Scientist: The target is a DUF4363 family protein from an Acidimicrobiia bacterium: MSATRLRGLVASTLVVLVLSSCSAARPSWEVWDLTWATAQSAVPSASALVASGESGLCDSGLAQLRSIRSDLVPTPEPLLDETMNDWIETAEAALFACPPINDESYEAAFAELDQLEAAIESLIAGR

The starting binder is a nanobody: QVQLVESGGGLVQAGGSLRLSCAASGRTDNILAMGWFRQAPGKEREIVGAITWFGGRTYYADSVRGRVTISRDYAQNTVYLQMNSLKPEDTAVYYCAALALEDDGDSGIETLKLYWGQGTQVTVSS

Here is the predicted structure of the unmutated complex.
Amino acid sequence: MSATRLRGLVASTLVVLVLSSCSAARPSWEVWDLTWATAQSAVPSASALVASGESGLCDSGLAQLRSIRSDLVPTPEPLLDETMNDWIETAEAALFACPPINDESYEAAFAELDQLEAAIESLIAGR
Amino acid sequence: QVQLVESGGGLVQAGGSLRLSCAASGRTDNILAMGWFRQAPGKEREIVGAITWFGGRTYYADSVRGRVTISRDYAQNTVYLQMNSLKPEDTAVYYCAALALEDDGDSGIETLKLYWGQGTQVTVSS
Repeated sequence: MSATRLRGLVASTLVVLVLSSCSAARPSWEVWDLTWATAQSAVPSASALVASGESGLCDSGLAQLRSIRSDLVPTPEPLLDETMNDWIETAEAALFACPPINDESYEAAFAELDQLEAAIESLIAGR
Repeated sequence: QVQLVESGGGLVQAGGSLRLSCAASGRTDNILAMGWFRQAPGKEREIVGAITWFGGRTYYADSVRGRVTISRDYAQNTVYLQMNSLKPEDTAVYYCAALALEDDGDSGIETLKLYWGQGTQVTVSS
């Protein structure tokens, strides 16, 4: 009973839904765990920045993060995807800005990053 | 394109130390990171830690933090897992893994591929 071209518009809607469901395949937890560990290693701790006495850790960390960021999403678990994207954007911005440790903007950037990491680890633990 | 060979597993008493090695060969210029995983009997394989191929940045899982160290010998393309203060619950097969960024040919799109070693048994007796 596709008697009218208006049914074609519904089919176009279904094509859109099919395209929306054609997301990239999700990685295995094993692939993603190593990918995530690699990304986390890009962000220096406050103690590492103090110990090194140089901002080169932010520059090299940013380069590392940029080399792997497109592989962090999609995650193995759809509930992680949004928080992982937030982490990537926050980490990249923090590494790019690389605010001094004794600056208020350091606290804002890295405290948010710590919160996002904690949320990600909580979701991983519940798997 | 990457071959990984682990060594150094064995039987050790609780409180002891053990050093695992993983020698990488083949196409190593596209490796981003190497890691150690372990699988205890009846459990799923879990990450122990990782090290970046260049720069030597490390990550450690919370369950082992403070007791293990990952390092690399650039001359021998070998990654080490030094484990200290070993406990019976550390008993597992330990696997070396490499994360490589590979071109899929005609498209020029790069994808992550995971390479595994054969595994080496670590047994911690009390």

Colleague: All structures and effects on binding here are computed predictions, not measurements.

Scientist: Numbering each chain sequentially, what does T58R do to the binder's affinity for the target?

Colleague: It is predicted to lower it. Thr58, in the binder's CDR2, only grazes target Ser41, and with arginine there is no reliable bound model. So slight a contact doesn't explain the loss. The starting design remains our reference.

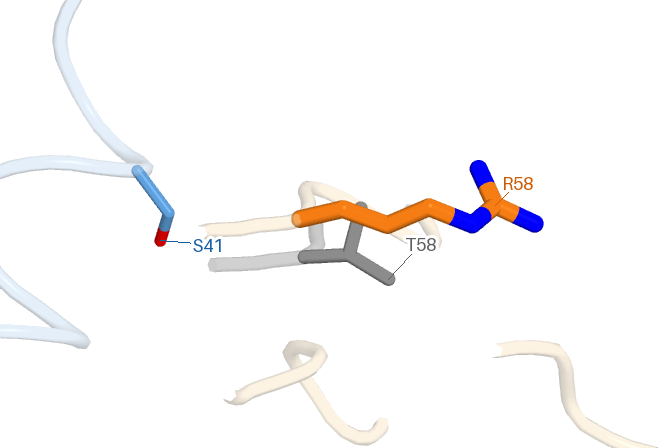
T58R beside target Ser41, with the old side chain gray, the new one orange and the target blue. In every panel, a dashed line is a polar contact in that particular model; the text follows the consensus of the predictions, so the two can differ.

Scientist: Can you tell me whether R57I damages the interface?

Colleague: Yes, predicted binding suffers badly. Arg57 in CDR2 hydrogen-bonds to the backbone of target Ser41, Ala42 and Leu57, and to Ser60, while resting against Ser41. Isoleucine's side chain cannot make such bonds, which may be why the mutant has no convincing placement.

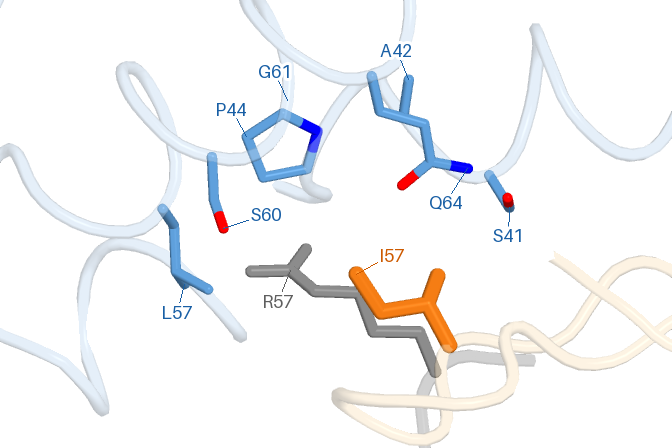
R57I with target Ser41, Ala42, Leu57 and Ser60.

Scientist: Does G55E improve recognition of the target?

Colleague: Yes, modelled recognition improves, and this mutant becomes the reference. Gly55 in CDR2 has no consistent contact, whereas glutamate brushes target Ser60 and Gln64. A polar group may suit those polar neighbours, but such light contacts don't establish the cause.

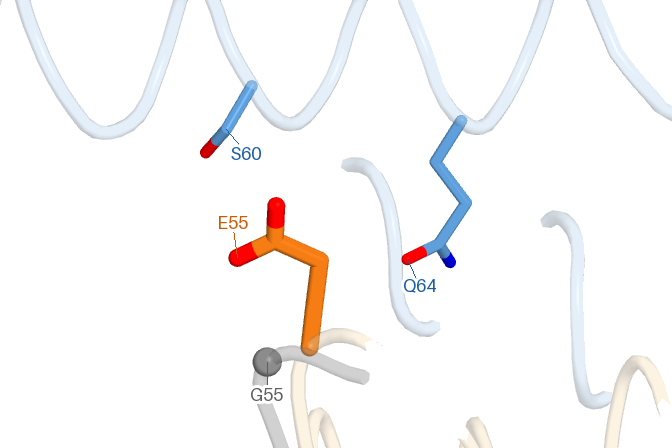
G55E with target Ser60 and Gln64.

Scientist: True or false: R57S would cost the binder some of its binding.

Colleague: True, a large loss is predicted. No dependable complex emerges. Serine is polar, but probably too short to span the gap that Arg57 crosses to the target's backbone and Ser60.

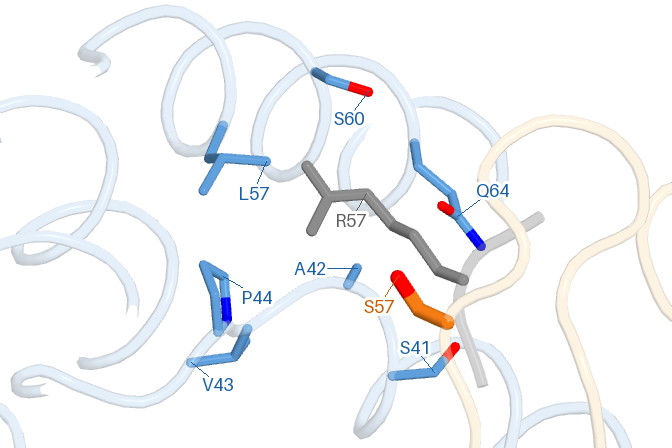
R57S with target Ser41, Ala42, Leu57 and Ser60.

Scientist: Is the L112S mutant likely to gain or lose affinity?

Colleague: It is expected to lose a great deal. Leu112 in CDR3 lies against target Asp71, and with serine the binder's position becomes uncertain. A small polar side chain may leave too little surface for packing.

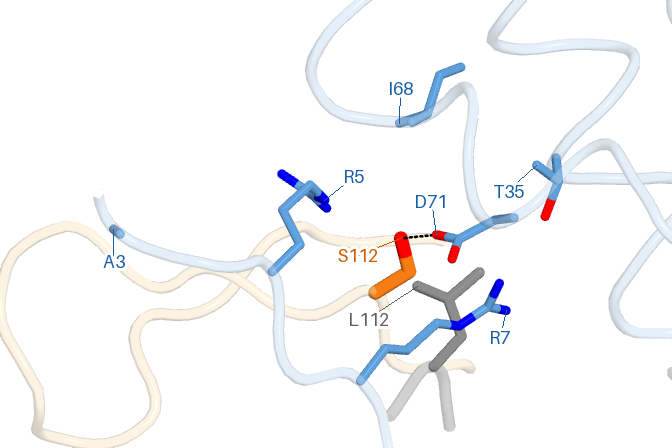
L112S with target Thr35, Ile68 and Asp71.

Scientist: Would one anticipate the Y59Q mutant binding less well than the reference?

Colleague: No, better binding is predicted, so Y59Q joins G55E in the reference. At this CDR2 position, tyrosine and glutamine both sit against target Ala37 and Gln40. A slimmer, flexible side chain might fit more comfortably, though the unchanged contacts leave the gain unexplained.

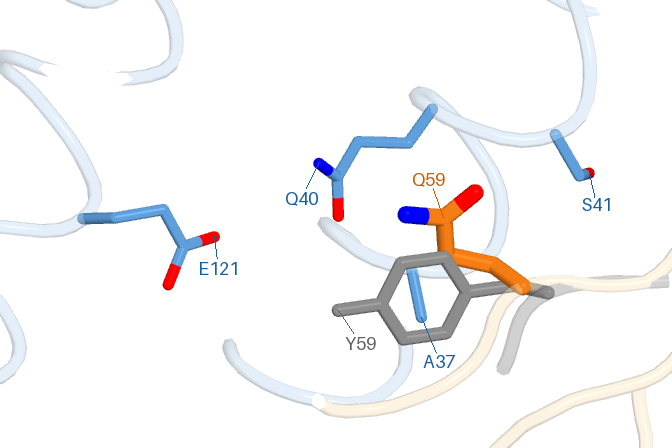
Y59Q with target Ala37 and Gln40.

Scientist: What does L101R do to affinity?

Colleague: It raises predicted affinity, making G55E/Y59Q/L101R the reference. Leu101 in CDR3 merely skims target Arg5. Arginine forms a salt bridge with target Asp71 and a hydrogen bond to the backbone of Ser67. The gain plausibly comes from giving an underused position the reach and positive charge to engage that helix.

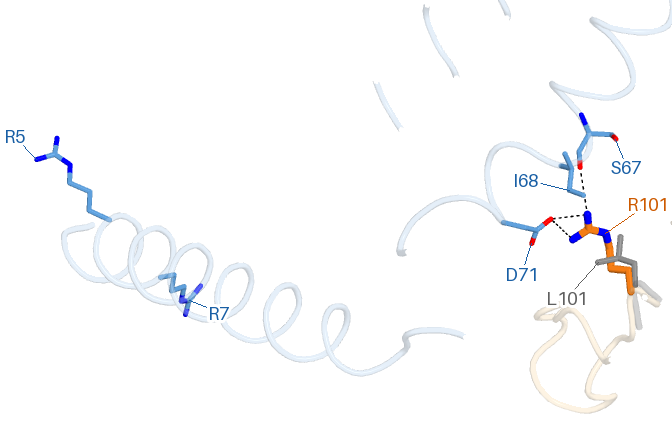
L101R with target Arg5, Ser67 and Asp71.

Scientist: Does L99M damage the interface?

Colleague: No, binding is expected to hold. Methionine covers target Leu34 and Thr35 as the CDR3 leucine does, consistent with their similar size and hydrophobicity. Binder Ala33 loses its contact with target Thr38, at no evident net cost. The reference keeps Leu99.

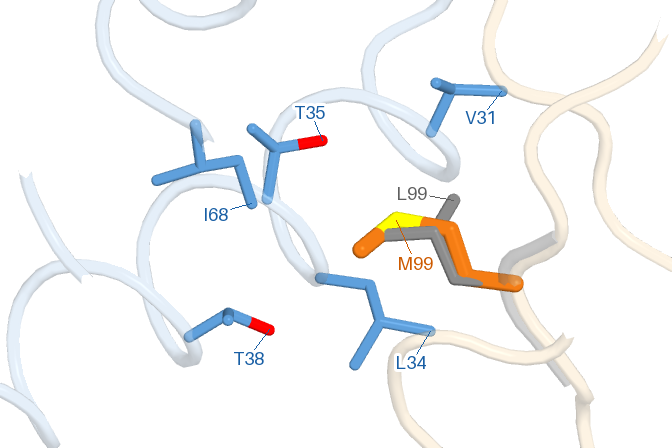
L99M with target Leu34, Thr35 and Thr38.

Scientist: Does R57N confer improved recognition?

Colleague: No, computed recognition is about the same, so Arg57 stays. Asparagine still leans on target Ser41, and trades arginine's hydrogen bonds to Ala42, Leu57 and Ser60 for bonding to target Gln64. Its amide may offer compensation that isoleucine and serine cannot. However, those mutants lacked Y59Q and L101R, which could also make this position more forgiving.

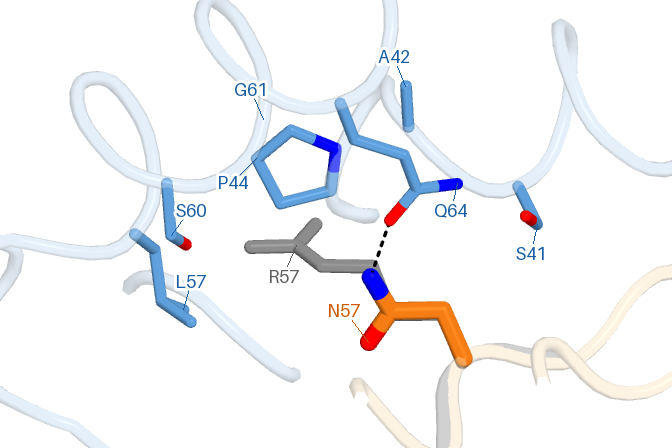
R57N with target Ser41, Ala42, Leu57, Ser60 and Gln64.

Scientist: True or false: L112K would cost some binding.

Colleague: True, the model has binding weakening. Lysine keeps leucine's contact with target Asp71 and adds a salt bridge to it, but gives up target Thr35. Elsewhere, binder Ala33 parts from target Thr38, binder Leu99 from Thr35, and binder Arg101 from the Ser67 backbone. Lysine may compete with Arg101 for Asp71 and unsettle the surrounding fit, outweighing the new salt bridge.

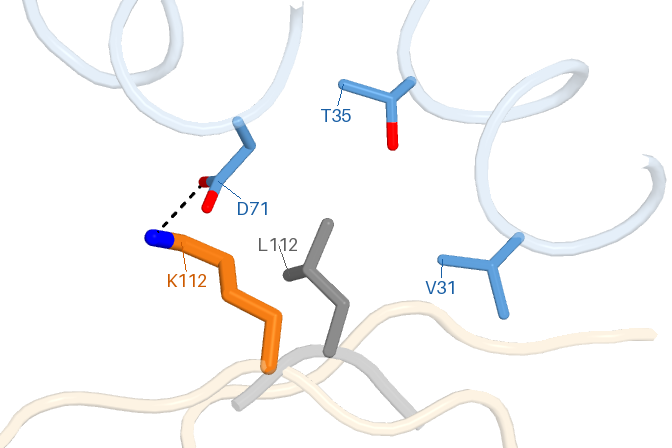
L112K with target Val31, Thr35 and Asp71.

Scientist: Assess whether G35M is likely to gain or lose affinity.

Colleague: A steep drop is predicted. Gly35, at the end of the binder's CDR1, lightly touches target Leu34. With methionine the binder docks differently, and the new side chain meets target Ala93 and Phe96. That suggests the original arrangement has no room for it.

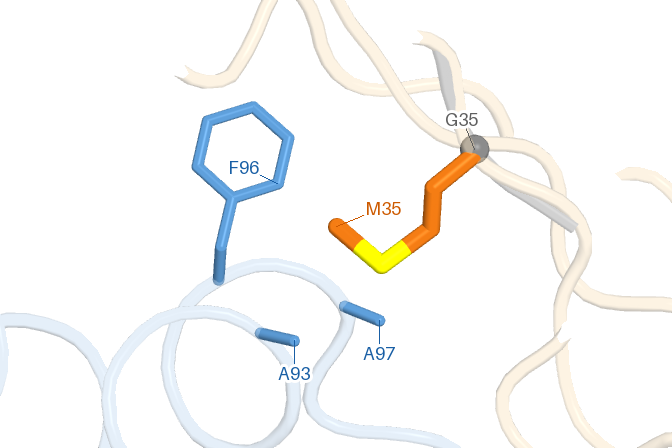
G35M with target Ala93, Phe96 and Ala97, the old binder overlaid on the new pose.

Scientist: Would you expect T52Y to bind less well than the reference?

Colleague: No, comparable binding is expected. Thr52 in CDR2 makes only glancing contact with target Thr38, Ser41 and Gln64. Tyrosine settles against Thr38 and Gln64, and binder Leu32 picks up target Ile68. The ring seems to fit, but the extra contact brings no clear advantage, so Thr52 stays.

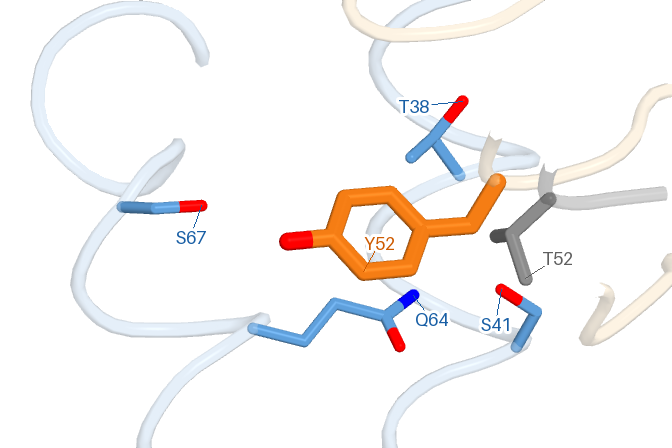
T52Y with target Thr38, Ser41 and Gln64.

Scientist: What does L112V do to affinity?

Colleague: Nothing meaningful; predicted affinity holds steady. Valine stays against target Asp71 but no longer reaches Thr35, while binder Thr52 gains contact with target Gln64. Taken with serine and lysine, this suggests that hydrophobic character matters more here than exact length. The reference retains leucine.

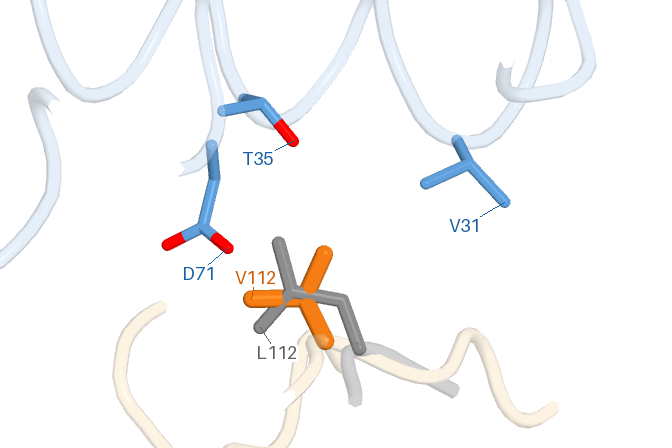
L112V with target Val31, Thr35 and Asp71.

Scientist: Can you say whether A33S harms the interface?

Colleague: Modelled binding holds. Ala33 in CDR1 rests on target Thr38, and serine preserves that contact while adding a hydrogen bond to it. The bond may only repay the cost of taking the hydroxyl out of water. The mutation isn't carried forward.

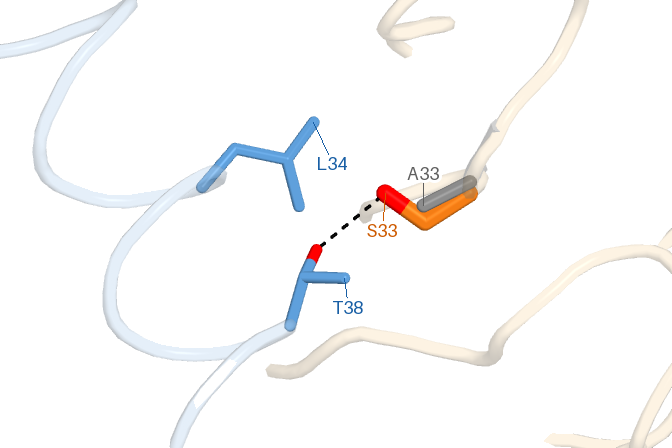
A33S with target Leu34 and Thr38.

Scientist: Does L99F improve recognition?

Colleague: No, predicted recognition worsens sharply. Leu99 nestles against target Leu34 and Thr35, whereas the phenylalanine mutant cannot be placed with any certainty. Since flexible methionine is tolerated, the rigid, wider ring is probably the wrong shape for this space.

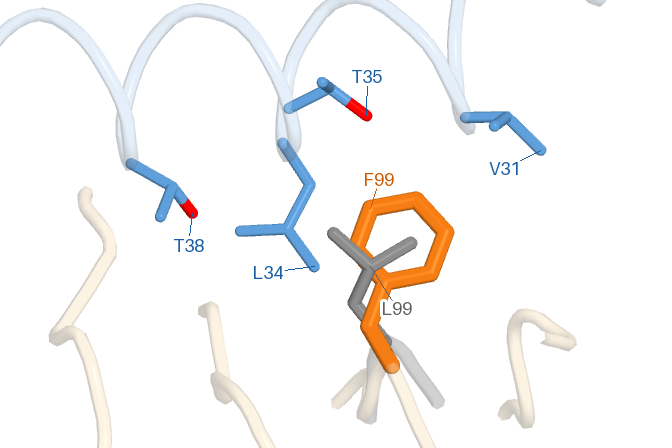
L99F overlaid on the reference pose, with target Val31, Leu34, Thr35 and Thr38.

Scientist: True or false: L114M would cost some binding.

Colleague: False, binding is retained in the prediction. Leu114 in CDR3 contacts target Glu30 and Val31, and methionine keeps both while extending to Leu34. Either hydrophobic chain appears to cover this patch adequately, and the reference is unchanged.

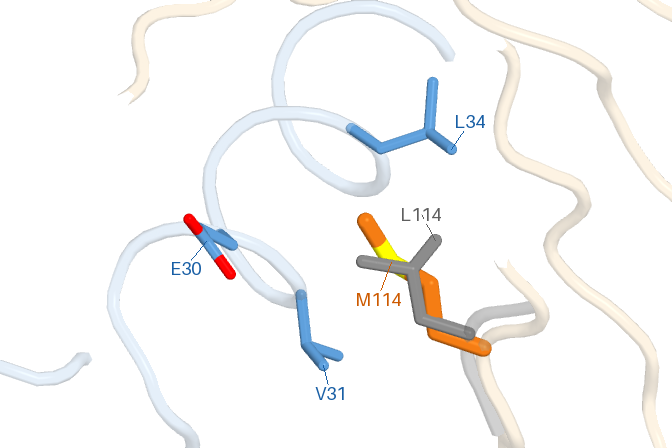
L114M with target Glu30, Val31 and Leu34.

Scientist: Is G35L likely to gain or lose affinity?

Colleague: It is predicted to lose heavily. The binder again adopts another pose, with leucine against target Ala93, where glycine had been beside Leu34. As with methionine, added bulk probably prevents the close approach that glycine permits.

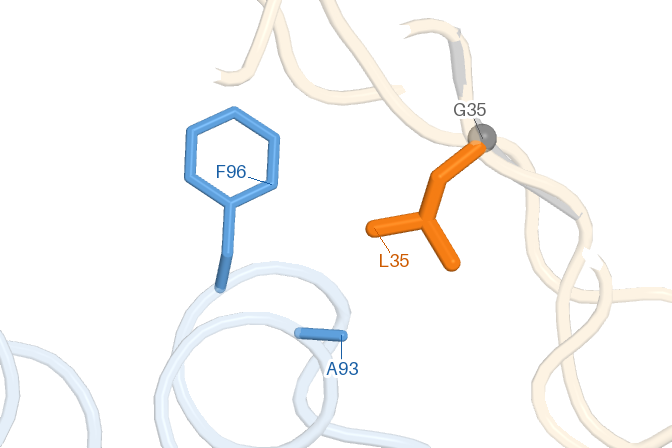
G35L with target Ala93 and Phe96, the old binder overlaid on the new pose.

Scientist: Which design comes out best overall?

Colleague: The G55E/Y59Q/L101R mutant, which has a confidently modelled interface and is predicted to bind far better than the start: QVQLVESGGGLVQAGGSLRLSCAASGRTDNILAMGWFRQAPGKEREIVGAITWFEGRTQYADSVRGRVTISRDYAQNTVYLQMNSLKPEDTAVYYCAALAREDDGDSGIETLKLYWGQGTQVTVSS

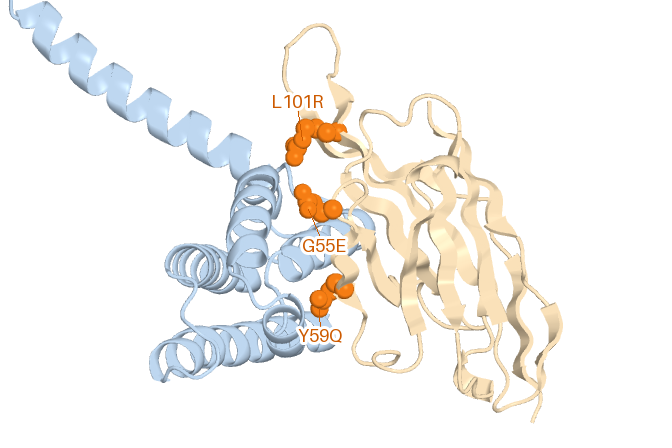
The final complex, with the target pale blue, the binder pale orange and the G55E/Y59Q/L101R side chains as orange spheres.

Scientist: So what does this target want from a binder?

Colleague: The predictions favor largely hydrophobic cover along the target helix from Glu30 to Thr38. The binder supplies it through Ala33, the CDR3 residues Leu99, Leu112 and Leu114, and the framework residues Phe37, Ile47 and Trp116. Framework Arg45 adds a salt bridge to target Glu30, though no mutant tests these framework contacts. The leucines accept some similar replacements: methionine at 99 or 114, and valine at 112.

Around that patch, they favor polar side chains with enough reach. Binder position 57 suits arginine, hydrogen-bonding to the target backbone and Ser60, with asparagine comparable in the final background. Binder Arg101 pairs with target Asp71, Gln59 lies against target Ala37 and Gln40, and Glu55 sits near target Ser60 and Gln64.

On the binder, they argue against bulk at Gly35, phenylalanine at 99, serine or lysine at 112, isoleucine or serine at 57, and arginine at 58. An added contact, hydrogen bond or salt bridge does not by itself ensure better predicted binding, so weigh each against what happens to its neighbours.